The target was an NADPH-dependent FMN reductase-like domain-containing protein from Verrucomicrobiota.

Target sequence: MRLLTVCGSLRFRSSNAALLEAFRRVLPATVATEAFAGLGDLPHFNPDLDTEPLPAPVVLWRRAVERADALVISTPEYAHALPGSFKNALDWLVSGTEALSKPVAILHVARGTTWALDSLREVLKTMSARIVDAACVSLPLGSNQTDVETILARPELRMALLSSAESLAEALGQPLGKR

Starting nanobody, numbered sequentially along the chain: EVQLVESGGGLVQAGDSLRLSCTASGRTDGIRVTAWFRQAPGKEREFVSVIFLRSGRSDYADSVRGRFSISADSAKNTVYLQMNSLKPEDTAVYYCAVTSRIGVKSLITESVYDHWGQGTQVTVSS

Folding the sequences together gives this model.
Amino acid sequence: MRLLTVCGSLRFRSSNAALLEAFRRVLPATVATEAFAGLGDLPHFNPDLDTEPLPAPVVLWRRAVERADALVISTPEYAHALPGSFKNALDWLVSGTEALSKPVAILHVARGTTWALDSLREVLKTMSARIVDAACVSLPLGSNQTDVETILARPELRMALLSSAESLAEALGQPLGKR
Amino acid sequence: EVQLVESGGGLVQAGDSLRLSCTASGRTDGIRVTAWFRQAPGKEREFVSVIFLRSGRSDYADSVRGRFSISADSAKNTVYLQMNSLKPEDTAVYYCAVTSRIGVKSLITESVYDHWGQGTQVTVSS
């Protein structure tokens, strides 16, 4: 099983990135994980550029999505919407086939509103990705909570991440197995 | 419907070991998760341990981590809680609980579980 984690924040430290790393930490060592680091390198989506040869950063992005068995996404909410750079990355997937039927788990950082979460769900549906609802979680985590060990020390957060991982594996037909 | 029967409780001294069993009967094929909870006199029921039956993965409350071990024997529809280095603070009625759903709610929350056993008393004397 190979998972691609995608953080919608470009910030060096973010609670979304910490939550994704905490999720990685509850996985057995036999699960391959990749954190996509090229979000900020993508050109602005332009239909005129969506033809061969594709921009090199777009090729890397689509290949990372293609080789993953599932995506695990966590994104902040900027101005009641998805971050512009993350929405741009999603725009580059809409015309491709790499996300078609791709299982997706969303690790939502709950801070009172769901504008970005609702938008993300709609974008994923438009590209025919498979949102695995049983693996999606919504967790209370403050913007200053960027420490992975502190997240894992909170039993309610750790157990939610463990449940998310089990549900995602079940949806893939690939049980996690013991450590 | 599902019935759960706990066994293996008793009176022991501090430092002793005890093994609890939770045996499921009835329509057991849908069970995904088994957990142990405990309730000390005058206190709220608290999470102890959980096992995911398909993967065999487990987790523990911090108060018992390193001392307690949860395991499953699927052939017998039985989950075990091995309790080592028992302390007087471990004195409680121990309950097993199961759910057929792995969902968004944390498994430390009692309302996630569909069926509960009657409990077994564990008493640890100093």

All structures and binding effects described here were computed rather than measured, and they may be mistaken.

## Trial 1: G56K

G56K was expected to weaken binding. The binder's Gly56, in CDR2, had only grazed the target's Lys178, and the variant could not be placed reliably. Lysine may have brought like charges together or strained a turn suited to glycine. The starting design remained the baseline.

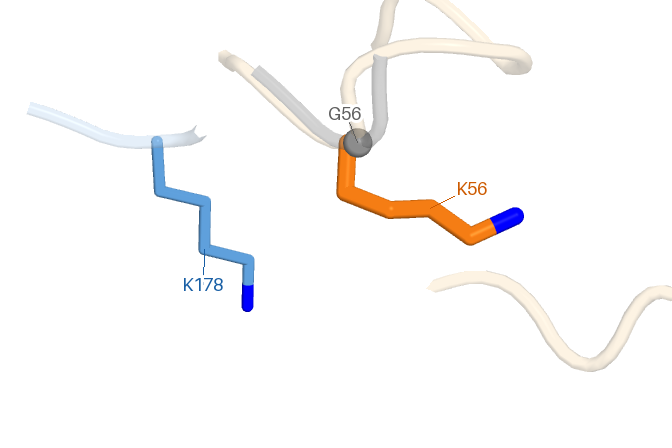
G56K beside target Lys178, with the old side chain gray, the new one orange and the target blue. Each close-up shows one of several predicted models, with close polar atoms joined by dashes; the text counts only contacts that most of the models share.

## Trial 2: F52S, R57D and L107Q

The predicted affinity of the F52S, R57D and L107Q variant came out behind the baseline. In CDR2, Phe52 had rested against the target's Leu162, Ser163 and Glu166, while Arg57 had hydrogen-bonded to its Val26 backbone and touched Leu176 and Gly177. Leu107, in CDR3, had been peripheral. No credible complex emerged, and although the lost aromatic surface and reversed charge were plausible causes, neither was isolated.

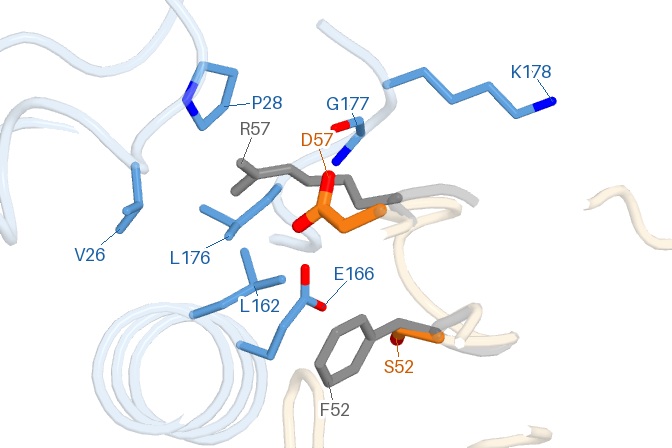
R57D and F52S, laid onto the earlier pose, near target Val26, Leu162, Glu166 and Leu176.

## Trial 3: G103S

For the G103S variant, the modelled affinity improved. This CDR3 position went from brushing the target's Ala134 and Ser163 to brushing only Ser163, so its own contacts did not explain the gain. Elsewhere, the binder's Ser55 gained contact with target Leu176, and its Ile102 with Glu166, suggesting that serine had settled the loop into a better fit. The variant became the baseline.

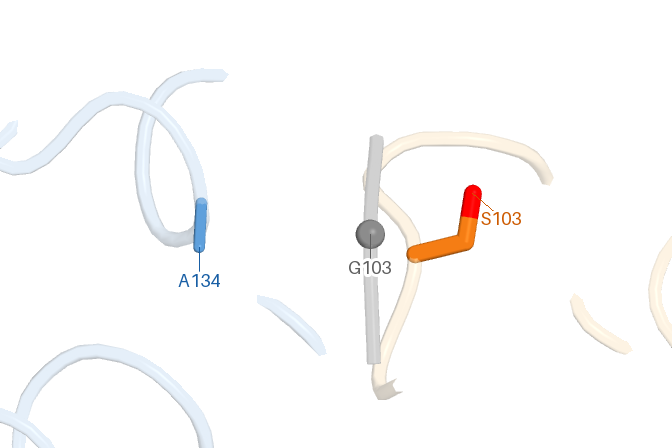
G103S beside target Ala134.

## Trial 4: I108M

Given I108M, the model expected improved binding. In the baseline, Ile108 of CDR3 lay against only the target's Met159, whereas methionine also reached Pro155. Its longer, unbranched side chain probably followed this nonpolar helical surface more closely. The change was kept.

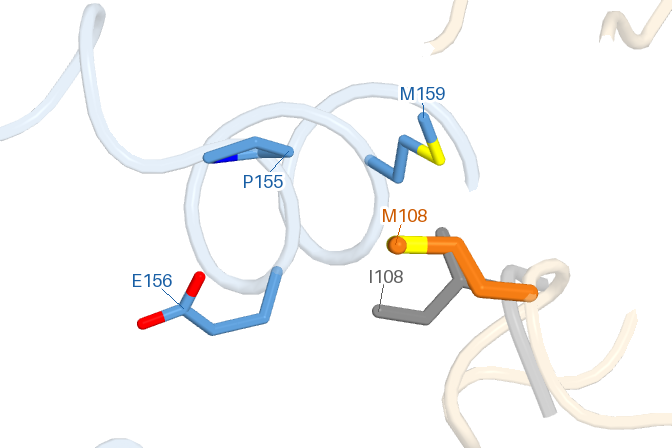
I108M with target Pro155, Glu156 and Met159.

## Trial 5: R57G

For this binder, R57G was predicted to hinder binding severely. Arg57 by now formed a salt bridge with the target's Glu166, alongside its contacts with Val26 and Leu176. Glycine could supply none of these side-chain interactions and may also have loosened CDR2. The variant had no dependable binding mode and was dropped.

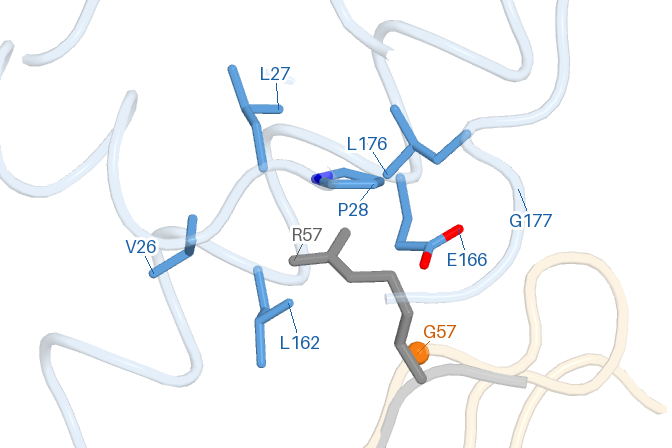
R57G near target Val26, Leu162, Glu166, Leu176 and Gly177.

## Trial 6: R57N

R57N was expected to improve binding. Asparagine gave up arginine's salt bridge and its contacts with Val26 and Leu176. Instead it hydrogen-bonded to the target's Glu166 and the backbone of Gly177 and Arg179, and lay against Lys178 and Arg179. A compact amide, able both to donate and to accept hydrogen bonds, apparently suited this C-terminal tail better than a long cation. The binder's Met108 also gained contact with target Glu156, while its Asp59 lost Leu162. The change entered the baseline.

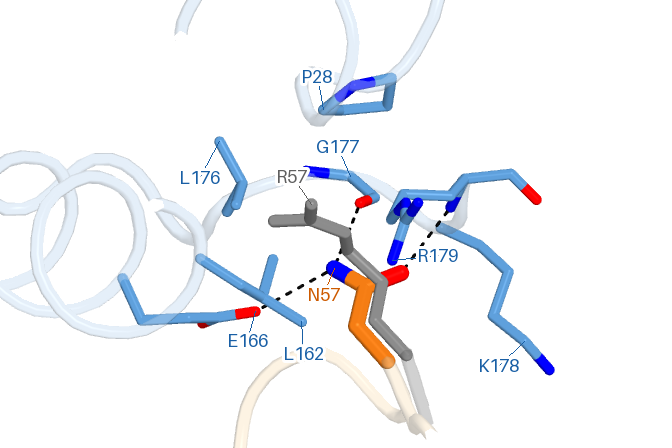
R57N with target Glu166, Gly177, Lys178 and Arg179.

## Trial 7: V33I, T99I and I102L

The computed affinity of the V33I, T99I and I102L variant came out far ahead of the baseline. Positions 33 (CDR1) and 99 (CDR3) had no lasting target contact before or after. Ile102 had lain along the target's Ser163, Glu166 and Ser167; Leu102 hydrogen-bonded through its backbone to both serines and extended its packing to Glu170.

Its CDR3 neighbours also engaged. Ser103 met target Ala134, the Val104 backbone bonded to Ser163, and Lys105 bonded to the Ala134 backbone. The loop seemed to have reseated, whether through leucine's different branching, internal support from the new isoleucines, or both. All three changes were carried forward.

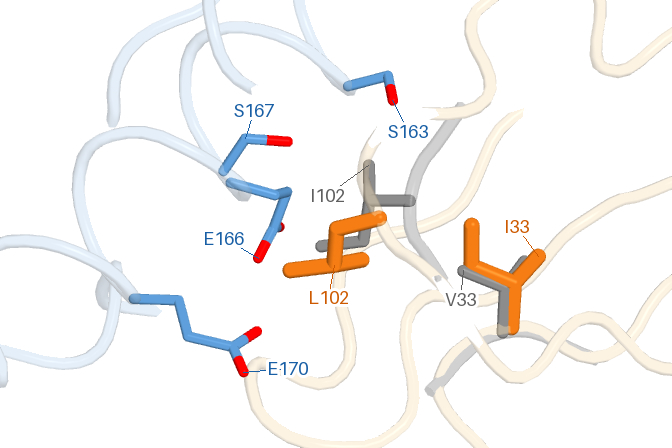
I102L and V33I, with target Ser163, Glu166, Ser167 and Glu170.

## Trial 8: F52Y, K105Y and M108Y

For the F52Y, K105Y and M108Y variant, predicted affinity declined sharply. Besides bonding to the target's Ala134, Lys105 had stretched across Ala135, Val137, Ala160, Ser163 and Ser164. Phe52 and Met108 had both fitted against the helix bearing Met159 and Ser163. The tyrosines may have crowded these sites, but without a reliable complex no single one could be blamed. The baseline stood.

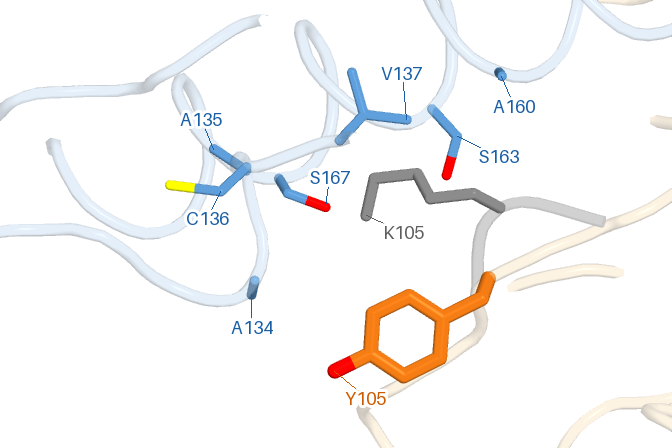
K105Y, laid onto the earlier pose, near target Ala134, Val137, Ala160 and Ser163.

## Trial 9: S55T, S58L and V104N

Given S55T, S58L and V104N, the model expected greatly diminished binding. Ser55 had hydrogen-bonded to the target's Glu166 and touched Leu176, Ser58 had skimmed Leu162 and Arg179, and Val104 had bonded to Ser163 through its backbone. The variant's position was uncertain. Added bulk in CDR2 or a shifted CDR3 backbone could have been responsible, and none of the changes was kept.

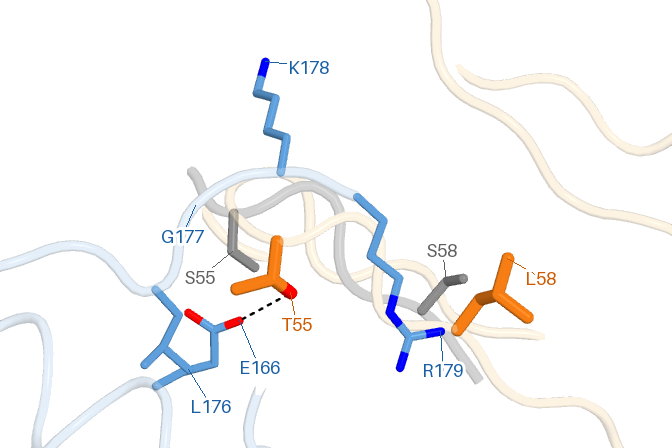
S55T and S58L near target Glu166, Leu176, Lys178 and Arg179.

## Trial 10: F52D

F52D was predicted to hinder binding strongly, and no convincing complex formed. Aspartate removed the ring that had covered the target's Leu162, Ser163 and Glu166, and would have put a negative charge beside that glutamate. Lost packing and repulsion probably both contributed. Phe52 was retained.

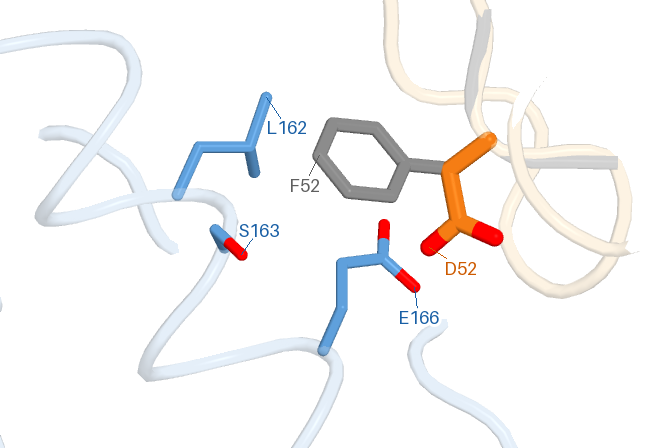
F52D, laid onto the earlier pose, with target Leu162, Ser163 and Glu166.

## Trial 11: R54Y

R54Y was expected to leave binding about as it was. Arg54, in CDR2, had formed a salt bridge with the target's Glu170, whereas tyrosine made no persistent contact. The bridge thus appeared dispensable, perhaps because the binder's Arg32 also paired with Glu170. The baseline was unchanged.

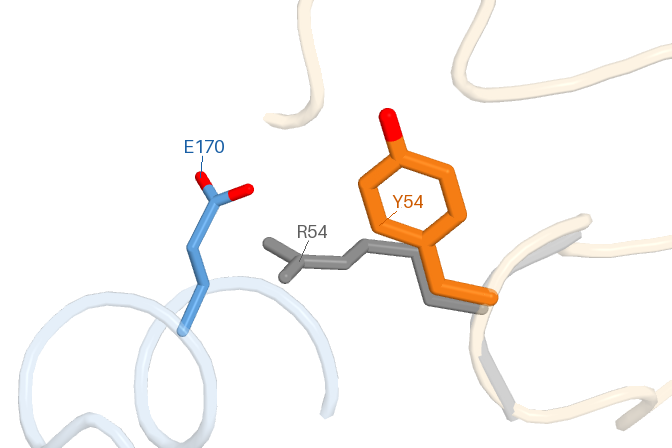
R54Y beside target Glu170.

## Trial 12: M108V

The modelled affinity of the M108V variant fell behind the baseline. Valine still touched the target's Glu156 and Met159 but lost Pro155, and the binder's Asn57 lost contact with target Lys178. As with the earlier isoleucine, a shorter, branched side chain seemed to cover this patch less well. Met108 stayed.

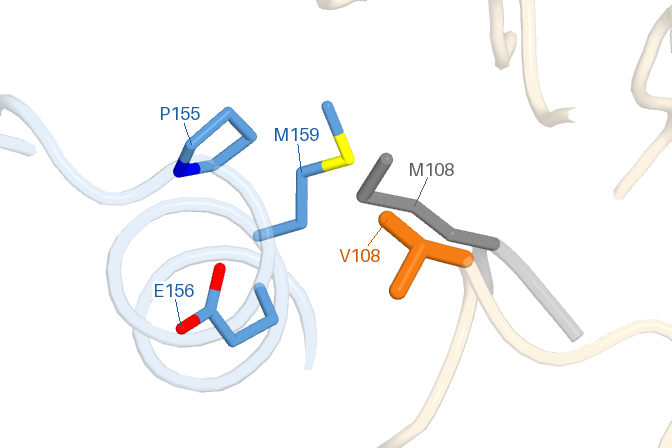
M108V with target Pro155, Glu156 and Met159.

## Trial 13: N57S, L102T and K105V

For the N57S, L102T and K105V variant, computed affinity dropped steeply. Ser57 held the target's Glu166 and Leu162 but lost the tail. Thr102 lacked leucine's backbone hydrogen bonds and only grazed Ala134 and Glu170. Val105 kept Val137 and Ala160 but lost the rest of lysine's contacts, including the Ala134 bond. Each smaller residue covered less of the target, though their shares of the loss could not be separated. The variant was set aside.

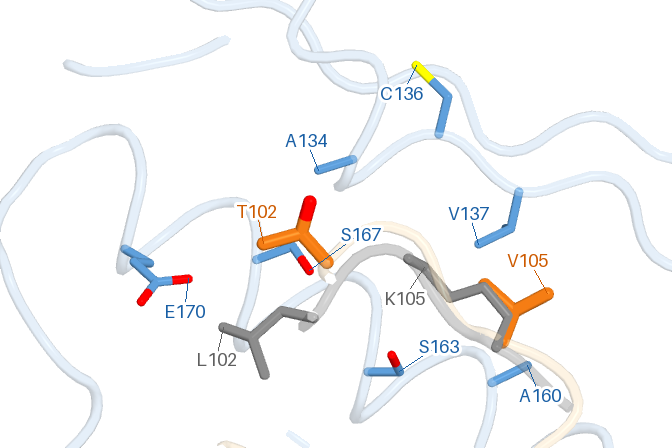
K105V and L102T with target Ala134, Val137, Ala160, Ser163 and Glu170.

## Trial 14: V50N, N57K and V104A

Given V50N, N57K and V104A, the model expected much weaker binding and found no trustworthy arrangement. Val50, in CDR2, had lightly touched the target's Met159, and Val104 had bonded to Ser163 through its backbone. Lysine could not have reproduced the amide bonding of Asn57 and may have been repelled by the target's Lys178 and Arg179, but replacing either valine could also have disturbed the loops. The baseline was retained.

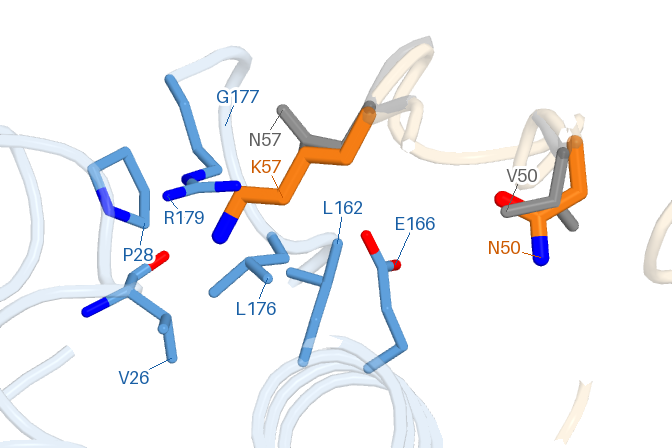
N57K and V50N, laid onto the earlier pose, with target Leu162, Glu166, Gly177 and Arg179.

## Trial 15: F52I, N57E and K105L

Together, F52I, N57E and K105L were predicted to hinder binding severely. They replaced the ring against the target's Leu162, the amide bonded to its Glu166 and tail, and the long side chain beside its Ala134 and Val137. Glu57 might also have repelled Glu166, but no reliable complex was available to distinguish these causes. The changes were discarded.

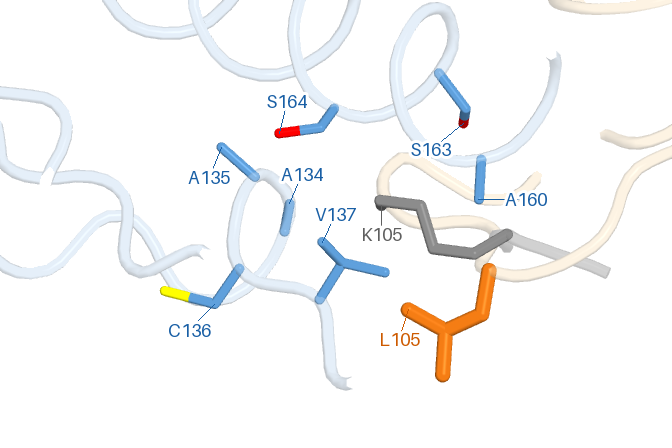
K105L, laid onto the earlier pose, near target Ala134, Val137, Ala160 and Ser163.

## Trial 16: L107E

L107E was expected to weaken binding greatly, and the variant could not be placed with confidence. Leu107 had only brushed the target's Met159 and Ser163, so lost contacts hardly explained the result. Leucine may have supported the CDR3 fold, or a charge may have been costly beside Met159. The change was not kept.

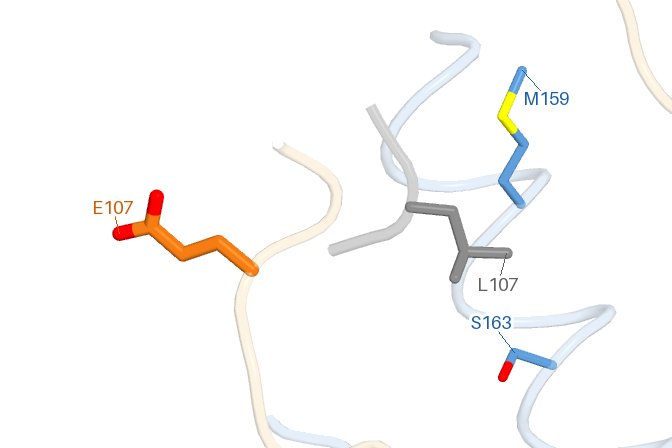
L107E, laid onto the earlier pose, with target Met159 and Ser163.

## What the target favoured

The best design, from trial 7, carried V33I, R57N, T99I, I102L, G103S and I108M. It had a confidently modelled interface and was predicted to bind far better than the starting nanobody.

Final sequence: EVQLVESGGGLVQAGDSLRLSCTASGRTDGIRITAWFRQAPGKEREFVSVIFLRSGNSDYADSVRGRFSISADSAKNTVYLQMNSLKPEDTAVYYCAVISRLSVKSLMTESVYDHWGQGTQVTVSS

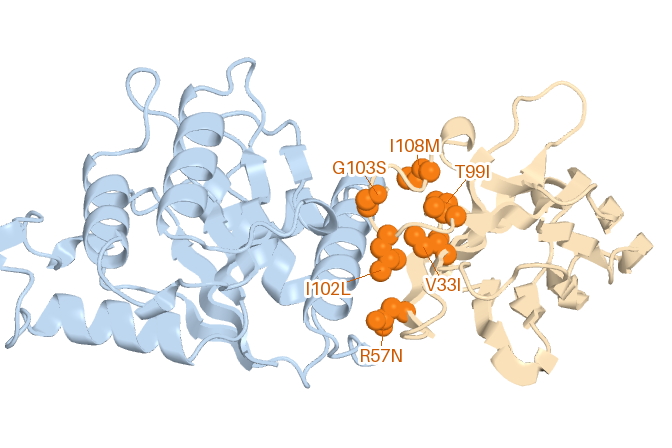
The final complex, with the target pale blue, the binder pale orange and the side chains that differ from the start as orange spheres.

The predictions favoured a binder that covered the target's helix from Pro155 to Glu170 and gripped the adjacent tail. In CDR2, this meant an aromatic Phe52 against Leu162, a small hydroxyl at Ser55 for Glu166, and a neutral amide at Asn57 linking Glu166 to the tail backbone. In CDR3, it meant Ser103 rather than glycine and a long, flexible Met108 over Pro155 and Met159. Leu102, introduced with Ile33 and Ile99, accompanied backbone bonding to Ser163 and Ser167 and let the long Lys105 side chain lie beside Ala134 and Val137, though its separate contribution was untested. The binder's Arg32 and Asp59 supplied salt bridges to Glu170 and Arg158, while that of Arg54 appeared optional.

The predictions disfavoured acidic residues at binder positions 52 and 107, lysine at 56, glycine at 57 and shorter, branched side chains at 108. Every combination that replaced Phe52, Asn57, Val104 or Lys105 also fared worse, although those trials did not isolate the individual changes.